# Fitting an antibody Fv to a cobra phospholipase A2

A surface that mixes aromatic rings, charged side chains and exposed backbone poses a chemical problem: a binder must cover the nonpolar groups while replacing the hydrogen bonds that the polar ones make with water. Acidic phospholipase A2 5 from Naja sagittifera presents such a site. Every structure and effect described here rests on a computed prediction of the interface, not on measurement.

Target sequence: NTYQFRNMIQCTVPSRSWWDFADYGCYCGCGSGTPVDDLDRCCQVHCNCYRQAGEISGCRPKFKTYTYECSGGTLTCKGDNNACAASSCDCDRLAAICFAGAPYNDNNYNIDLKARCN

Starting Fv: VH: QVQLQQSGPRLVRPSQTLSLTCAISGDSVSKALKIDSWIRQSPSRGLEWLGRTYKGRSWEDDYAVSVKSRITVNPDTSRNQFTLQLNSVTPEDTALYYCARTDHTPGQRSLTFDYWGQGTLVTVSS VL: QSALTQPASVSGSPGQSITISCTGTSSDVRSINYVSWYQQHPDKAPKVLLYEVSKRPSGVSSRFSGSKSGNTASLTISGLQAEDQADYHCSSEVNGIGDVFGGGTKLTVL

The two are predicted to dock like this:
Amino acid sequence: NTYQFRNMIQCTVPSRSWWDFADYGCYCGCGSGTPVDDLDRCCQVHCNCYRQAGEISGCRPKFKTYTYECSGGTLTCKGDNNACAASSCDCDRLAAICFAGAPYNDNNYNIDLKARCN
Amino acid sequence: QVQLQQSGPRLVRPSQTLSLTCAISGDSVSKALKIDSWIRQSPSRGLEWLGRTYKGRSWEDDYAVSVKSRITVNPDTSRNQFTLQLNSVTPEDTALYYCARTDHTPGQRSLTFDYWGQGTLVTVSS
Amino acid sequence: QSALTQPASVSGSPGQSITISCTGTSSDVRSINYVSWYQQHPDKAPKVLLYEVSKRPSGVSSRFSGSKSGNTASLTISGLQAEDQADYHCSSEVNGIGDVFGGGTKLTVL
């Protein structure tokens, strides 16, 4: 779920608050248009991952509680997740890892969506 | 400067709904990633964060697990305020209630409650 | 039960240094790296003293310092003054949901 995702981000990007990723580029807080940078591309992939997981009957990836672990710098989705939970967890895990490898540009925080995300 | 002014009743009967209002001046309730919270304080539990509302791409709310089934925090953009509603109160909900605002800046690794209302002492009794 | 444990009270004399501890007591509050500290005088709202363990907001005296070791964050007040007599609260984020506070510590200046 969203709270678990916030904890994954805190695990992989301890130098920042998860709030920094809540309104960034065109896709961090999902949307449309051309991603503005590598971090926004991470968010675009995450948004598309959620859309695909949501095709599972009754699956709401943003709200689905799964089981995971962050230990010794390793972020793992556990094996006792059902199809919806496993997909939701993997979406969040891959995004959190992607965020750790992407530069953060303060100028891409809270951008004008109408002007820049067509 | 940002100021928070609280209002609401000081006495509520058990099983009723506690409703409090926090009016914001010097900034907008809908300002992106400005976070508005309710926090209460009692001798037995100390300070207790209850919930928040904020505008990301849409309005979002987060609630403490202990009150999640009973709490609603709502923004009111037309009056530039936000409200607390706590349903089905018991005497254990007697506390000094604060509203608070977090003024988040990108790169800051933790949130702080930067602005506080002056508090409203609410007693829940028959 | 609070996930952060503080001593109920501490005391010191003017000019001394004192330390208030804040210990994480649950696996859900493991990152003591984000601890904040608040000062609360009687009949007043809390005021932020420190954030991110050791950072001071503008206007907070350098007499207030913070550190951490393992599961425990510490607030140190050097050159203790009468106006430091107050309640002190630590806080940290829980499970990405919101904050939890310690039980609070009453500091008495003798």

Binder residues carry the prefix H: for the heavy chain or L: for the light chain, and target residues have none. Numbering runs sequentially along each chain. Each step modifies the parent, meaning the best design so far.

At the start, all three heavy-chain CDR loops meet the target's W19. CDR-H2 also reaches the loop from D23 to G29, CDR-H3 contacts D20 and Y109, and CDR-L3 lies against the helix bearing Y3, R6 and N7.

## Step 1: H:A32S

H:A32, in CDR-H1, only grazes D23 and N110. The binder with H:A32S is predicted to outbind the parent and takes its place. Serine hydrogen-bonds to both residues, while neighboring H:L33 gains packing against A22 and D23. The hydroxyl probably helps by supplying a polar partner with little added bulk.

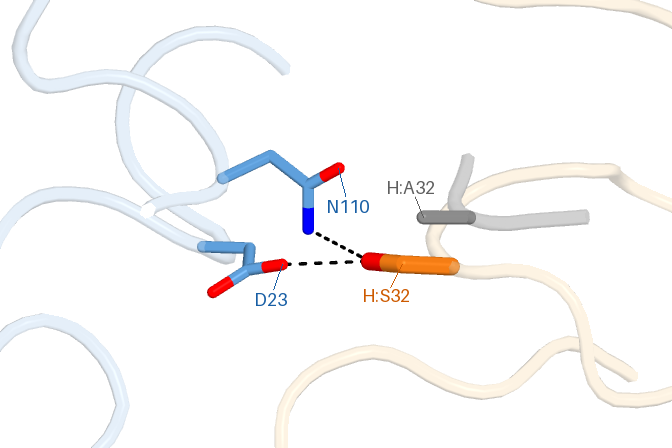
H:A32S beside D23 and N110, with the old side chain gray, the new one orange and target residues blue. Throughout, dashed lines are the polar contacts of just the one model drawn; the text counts only contacts that most of the models share.

## Step 2: H:R109Q

H:R109, in CDR-H3, rests against S15 and R16. With H:R109Q in place, the binder is expected to match the parent, which is retained. Glutamine trades that packing for a hydrogen bond to the S15 backbone, apparently an even exchange.

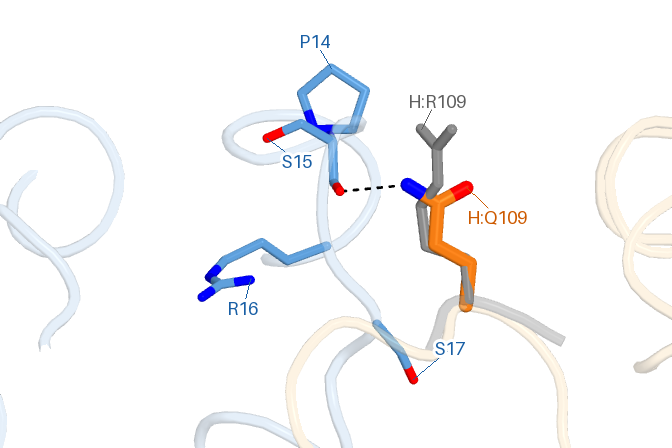
H:R109Q beside P14, S15, R16 and S17.

## Step 3: H:Q108L

H:Q108, also in CDR-H3, has only glancing contact with S17 and D20. Predicted affinity after H:Q108L stands level with that of the parent, and the substitution is set aside. Leucine is just as peripheral, which may explain why polarity matters little here.

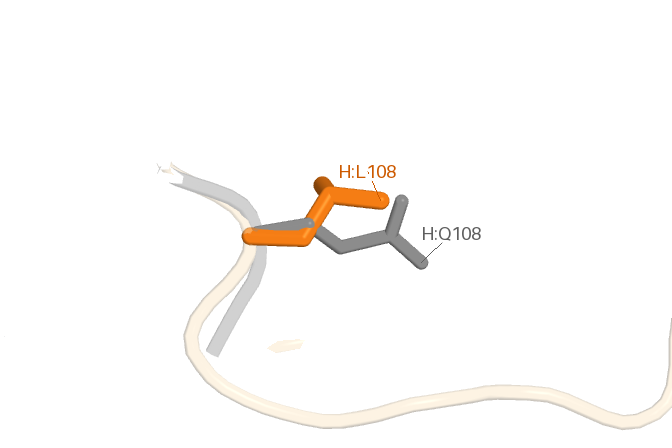
The site of H:Q108L.

## Step 4: H:H104L

H:H104, in CDR-H3, lies against W19 and Y109, hydrogen-bonds to D20, and bonds to Y109 through its backbone. H:H104L is predicted to be strongly destabilizing for binding and is discarded.

Leucine merely brushes W19, the binder shifts on the target, and H:S32 loses both hydrogen bonds. Histidine probably suits this spot because it combines a flat ring for the aromatics with a donor for the carboxylate. Leucine offers neither.

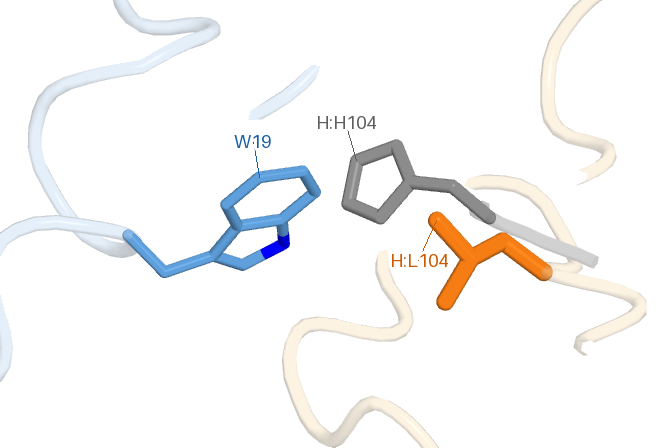
H:H104L near W19, with the old binder laid onto the new pose.

## Step 5: H:R57S

H:R57, in CDR-H2, forms a salt bridge with D23, hydrogen-bonds to the backbone of Y24, G25, C26 and C28, and lies against G29 and L113. The binder with H:R57S is predicted to underperform the parent and is dropped. Serine contacts only G29, bonding to its backbone. A short, neutral side chain seems unable to replace a cation that reaches well into this loop.

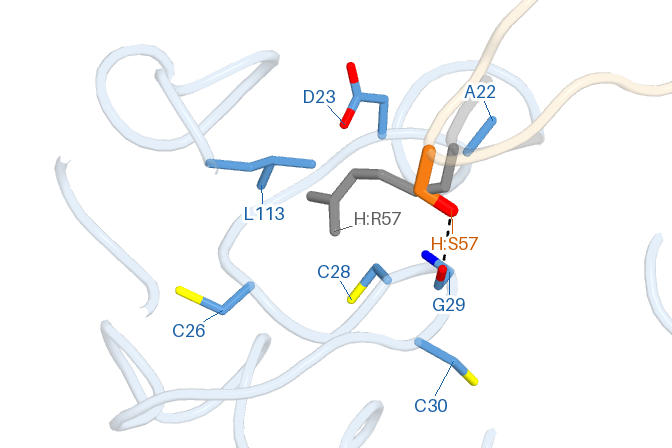
H:R57S with D23, C26, C28, G29 and L113.

## Step 6: H:R57S, H:D103V, H:Q108L and L:R30G

The same replacement of the loop-binding H:R57 now has three companions. H:D103 in CDR-H3 has no lasting target contact, H:Q108 grazes S17 and D20, and L:R30 in CDR-L1 grazes N7 and C11. With all four in place, the binder matches the parent in predicted binding, so the parent stays.

H:S57 now bonds to the backbone of both G29 and C30, and CDR-H1 rearranges its hydrogen bonds. The other new residues touch little or nothing. Something appears to offset the cost of serine, but no single substitution can be credited.

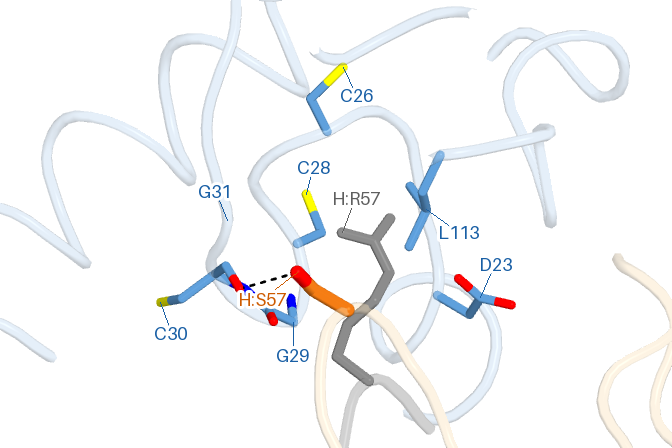
H:R57S with D23, C28, G29, C30 and L113.

## Step 7: H:Y54F

H:Y54, in CDR-H2, sits against W19 and hydrogen-bonds to R6. Computed affinity after H:Y54F is level with that of the parent, which is kept. Phenylalanine preserves the W19 contact and gives up the bond, suggesting that the hydroxyl adds little.

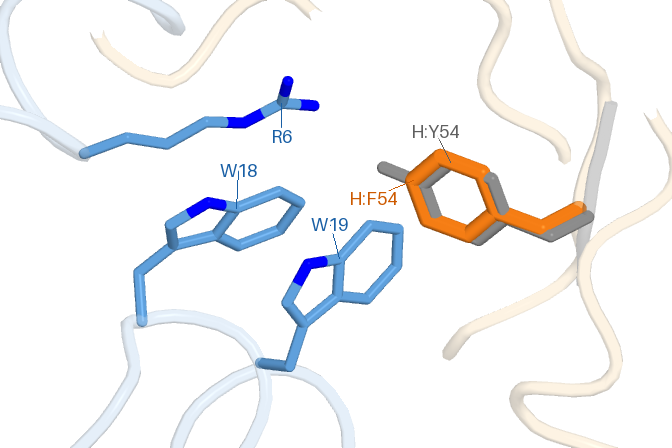
H:Y54F beside R6, W18 and W19.

## Step 8: H:S32Y

H:S32 hydrogen-bonds to D23 and N110. The predicted verdict on H:S32Y is a large destabilization of binding, and serine remains. Tyrosine still bonds to D23 and leans on both residues, but H:L33 loses its packing with A22, D23 and Y109. The ring is probably too bulky to let CDR-H1 settle against the target.

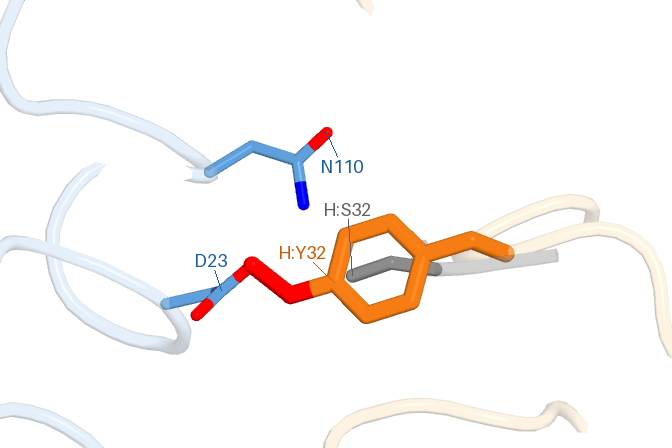
H:S32Y beside D23 and N110.

## Step 9: H:S32A, H:H104R, L:R30G and L:I97Y

In the parent, H:S32 bonds to D23 and N110, and H:H104 engages W19, D20 and Y109. L:R30 is peripheral, and L:I97 in CDR-L3 rests on Y3. The binder with these four substitutions is predicted to underperform the parent by a wide margin and is discarded.

H:R104 keeps W19 and forms a salt bridge with D20, but loses Y109. H:A32 makes neither of serine's bonds, L:Y97 still meets Y3, and L:G30 has no stable contact. Earlier steps make the heavy-chain substitutions plausible causes, although this combination cannot separate them.

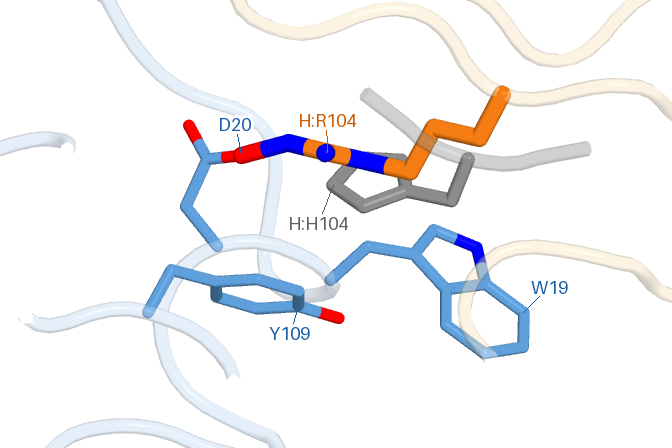
H:H104R with W19, D20 and Y109.

## Step 10: H:R57K

H:R57 pairs with D23 and bonds to the loop backbone just beyond it. With H:R57K in place, the binder is predicted to outperform the parent and becomes the new one.

Lysine retains the salt bridge and the bonds to Y24, G25 and C28, and it nestles against C26, C28, G29 and L113. Its compact ammonium group may fit among the backbone carbonyls better than the broad guanidinium does, while keeping the charge and reach that serine lacks.

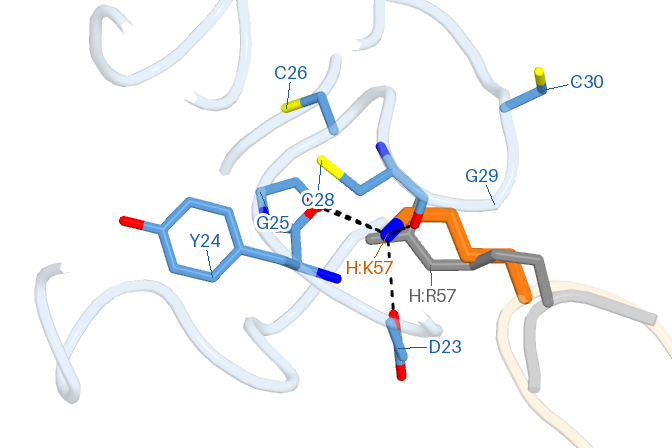
H:R57K with the target loop from D23 to C30.

## Step 11: H:R109Q

In this parent, H:R109 hydrogen-bonds to the S15 backbone. Modelled affinity after H:R109Q again stands level with that of the parent, so arginine stays. Glutamine makes the same bond, which apparently needs no positive charge.

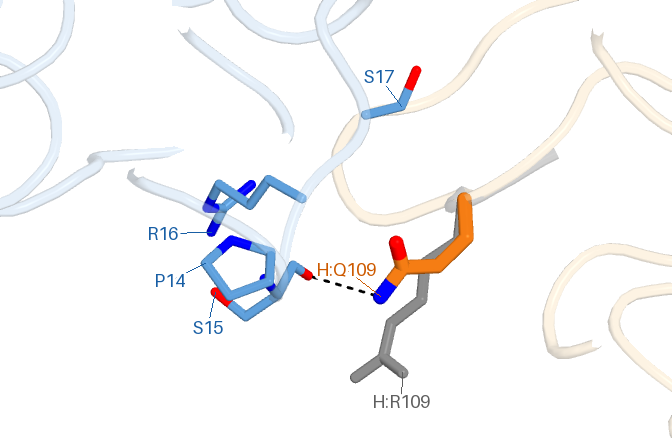
H:R109Q with the target segment from P14 to S17.

## Step 12: H:L33S, H:T102S, H:Q108L and H:R109Q

H:L33, in CDR-H1, contacts W19, A22, D23 and Y109. In CDR-H3, H:T102 has no persistent contact, H:Q108 skims S17 and D20, and H:R109 bonds to the S15 backbone. The set is predicted to be slightly stabilizing for binding, and all four substitutions enter the parent.

H:S33 keeps only the Y109 contact, and the other three positions interact as before. H:S32 loses its bond to D23, and H:H104 its backbone bond to Y109. These contacts do not explain the small gain, nor can it be assigned to one substitution.

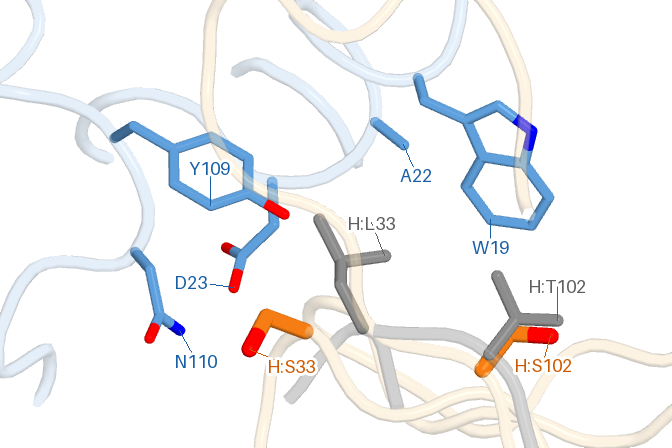
H:L33S and H:T102S with W19, A22, D23, Y109 and N110.

## Step 13: H:L111M

H:L111, in CDR-H3, is among the side chains surrounding W19. The binder with H:L111M is expected to match the parent, and leucine is kept. Methionine meets the same ring, so either nonpolar side chain seems adequate.

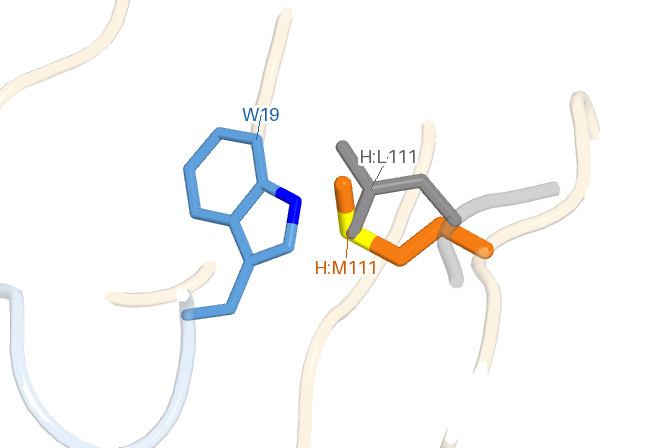
H:L111M beside W19.

## Step 14: H:P106K

H:P106, in CDR-H3, fits against Y104, D106 and Y109. With H:P106K in place, the binder falls far short of the parent in predicted binding and is dropped. Lysine touches Y109 and bonds to the D106 backbone, but H:G107 loses its backbone bond to D20 and H:H104 its packing with Y109. Proline's rigid ring may hold the loop in a shape that its neighbors need.

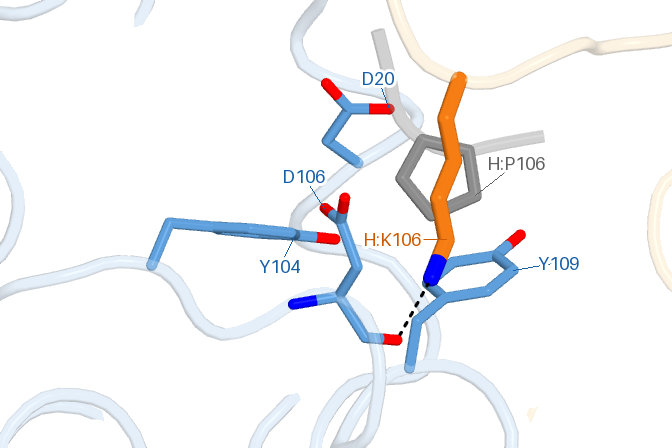
H:P106K with D20, Y104, D106 and Y109.

## Step 15: H:Q109L

H:Q109 hydrogen-bonds to the S15 backbone. Predicted affinity after H:Q109L stands level with that of the parent, which is retained. Leucine lies against R16 instead. Charged, neutral polar and nonpolar residues all fare alike here, suggesting that none of their contacts is decisive.

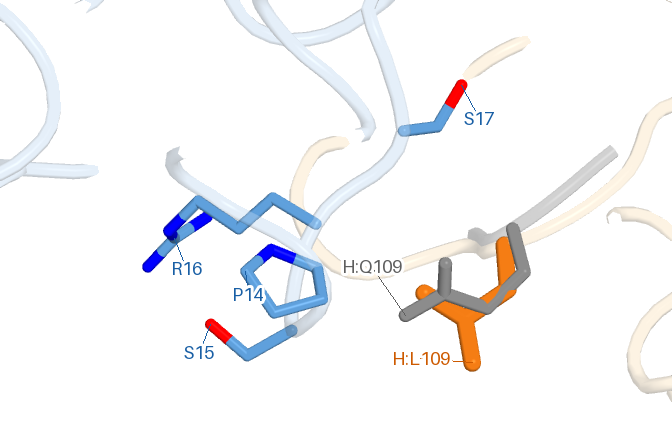
H:Q109L beside P14, S15, R16 and S17.

## Step 16: H:P106N

Asparagine now replaces the proline that meets Y104, D106 and Y109. This variant is computed to be strongly destabilizing for binding, and proline remains. H:N106 makes no lasting target contact, and both H:H104 and H:G107 lose their bonds to D20. Two different replacements thus break the H:G107 bond, supporting the inference that proline shapes the loop as well as providing packing.

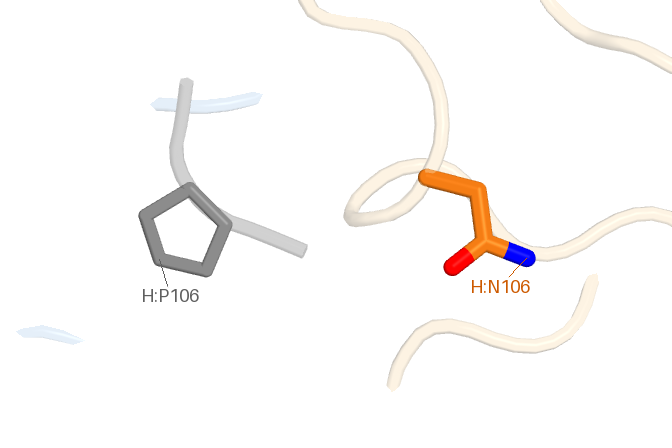
H:P106N, with the old binder laid onto the new pose.

## Step 17: L:R30G

In the current parent, L:R30 lightly brushes Q10, R16 and S17. The binder with L:R30G alone is predicted to match the parent and is not adopted. Glycine has no stable contact, so the arginine's marginal ones probably contribute little.

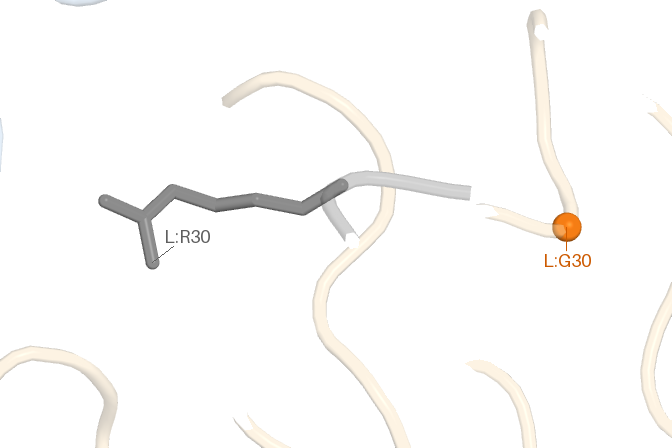
L:R30G, with the old binder laid onto the new pose.

## Step 18: H:S32A, H:G56A, H:K57R and H:L108Q

H:S32 bonds to N110, and H:K57 engages D23 and the adjoining loop. H:G56 in CDR-H2 grazes D23, while H:L108 grazes S17 and D20. With these four substitutions in place, the binder is predicted to underperform the parent, which stands.

H:A32 loses the N110 bond, H:R57 keeps the salt bridge and bonds along the loop backbone, and H:A56 and H:Q108 remain marginal. The decline is consistent with undoing steps 1 and 10, although the share of each substitution is unknown.

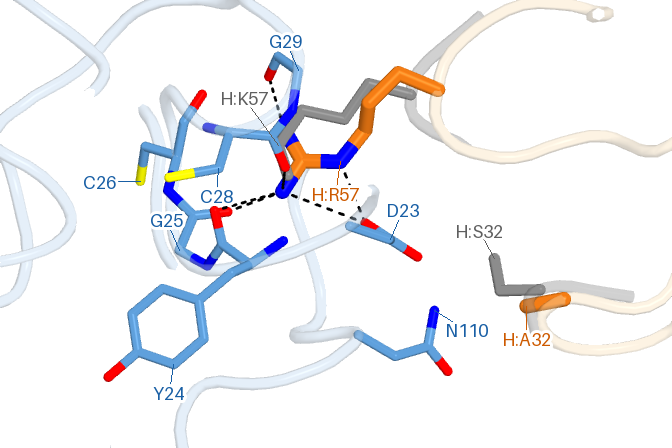
H:K57R and H:S32A with D23, Y24, G25, C26, C28, G29 and N110.

## The resulting design

The best design overall is the one from step 12: VH: QVQLQQSGPRLVRPSQTLSLTCAISGDSVSKSSKIDSWIRQSPSRGLEWLGRTYKGKSWEDDYAVSVKSRITVNPDTSRNQFTLQLNSVTPEDTALYYCARSDHTPGLQSLTFDYWGQGTLVTVSS VL: QSALTQPASVSGSPGQSITISCTGTSSDVRSINYVSWYQQHPDKAPKVLLYEVSKRPSGVSSRFSGSKSGNTASLTISGLQAEDQADYHCSSEVNGIGDVFGGGTKLTVL

It carries H:A32S, H:L33S, H:R57K, H:T102S, H:Q108L and H:R109Q, with the light chain unchanged. Its predicted binding is far better than that of the starting Fv, and its interface is modelled with confidence, but whether it really binds is unknown.

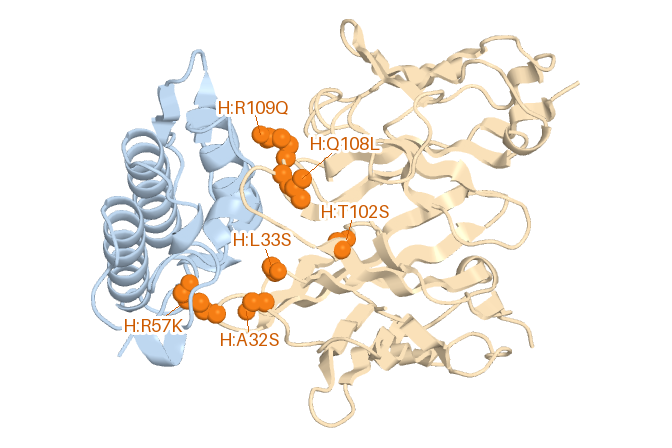
The final complex, with the target pale blue, the binder pale orange and side chains that differ from the start as orange spheres.

## What this target wants from a binder

The predictions favor a CDR-H3 that holds its shape across W19, D20 and Y109. Histidine at H:104 supplies both ring packing and a hydrogen bond, while proline at H:106 meets the target's tyrosines and probably positions H:G107 against D20. For the loop from D23 to G29, they favor a long cation at H:57, with lysine ahead of arginine. Beside N110, they favor a small hydrogen-bonding residue at H:32, with serine ahead of alanine and far ahead of tyrosine.

W19 stays surrounded by H:I35, H:R52, H:Y54 and H:L111, with phenylalanine tolerated at H:54 and methionine at H:111. The salt bridges from H:E60 to K62 and from H:D62 to R6 persist, though their worth is untested. H:108, H:109 and L:30 accept quite different side chains with little predicted effect.

The changes to avoid, by these predictions, are added bulk at H:32, removal of the H:57 charge on its own, and replacement of H:H104 or H:P106. A new side chain can make plausible contacts while its neighbors lose theirs, so each substitution is best judged across the whole interface.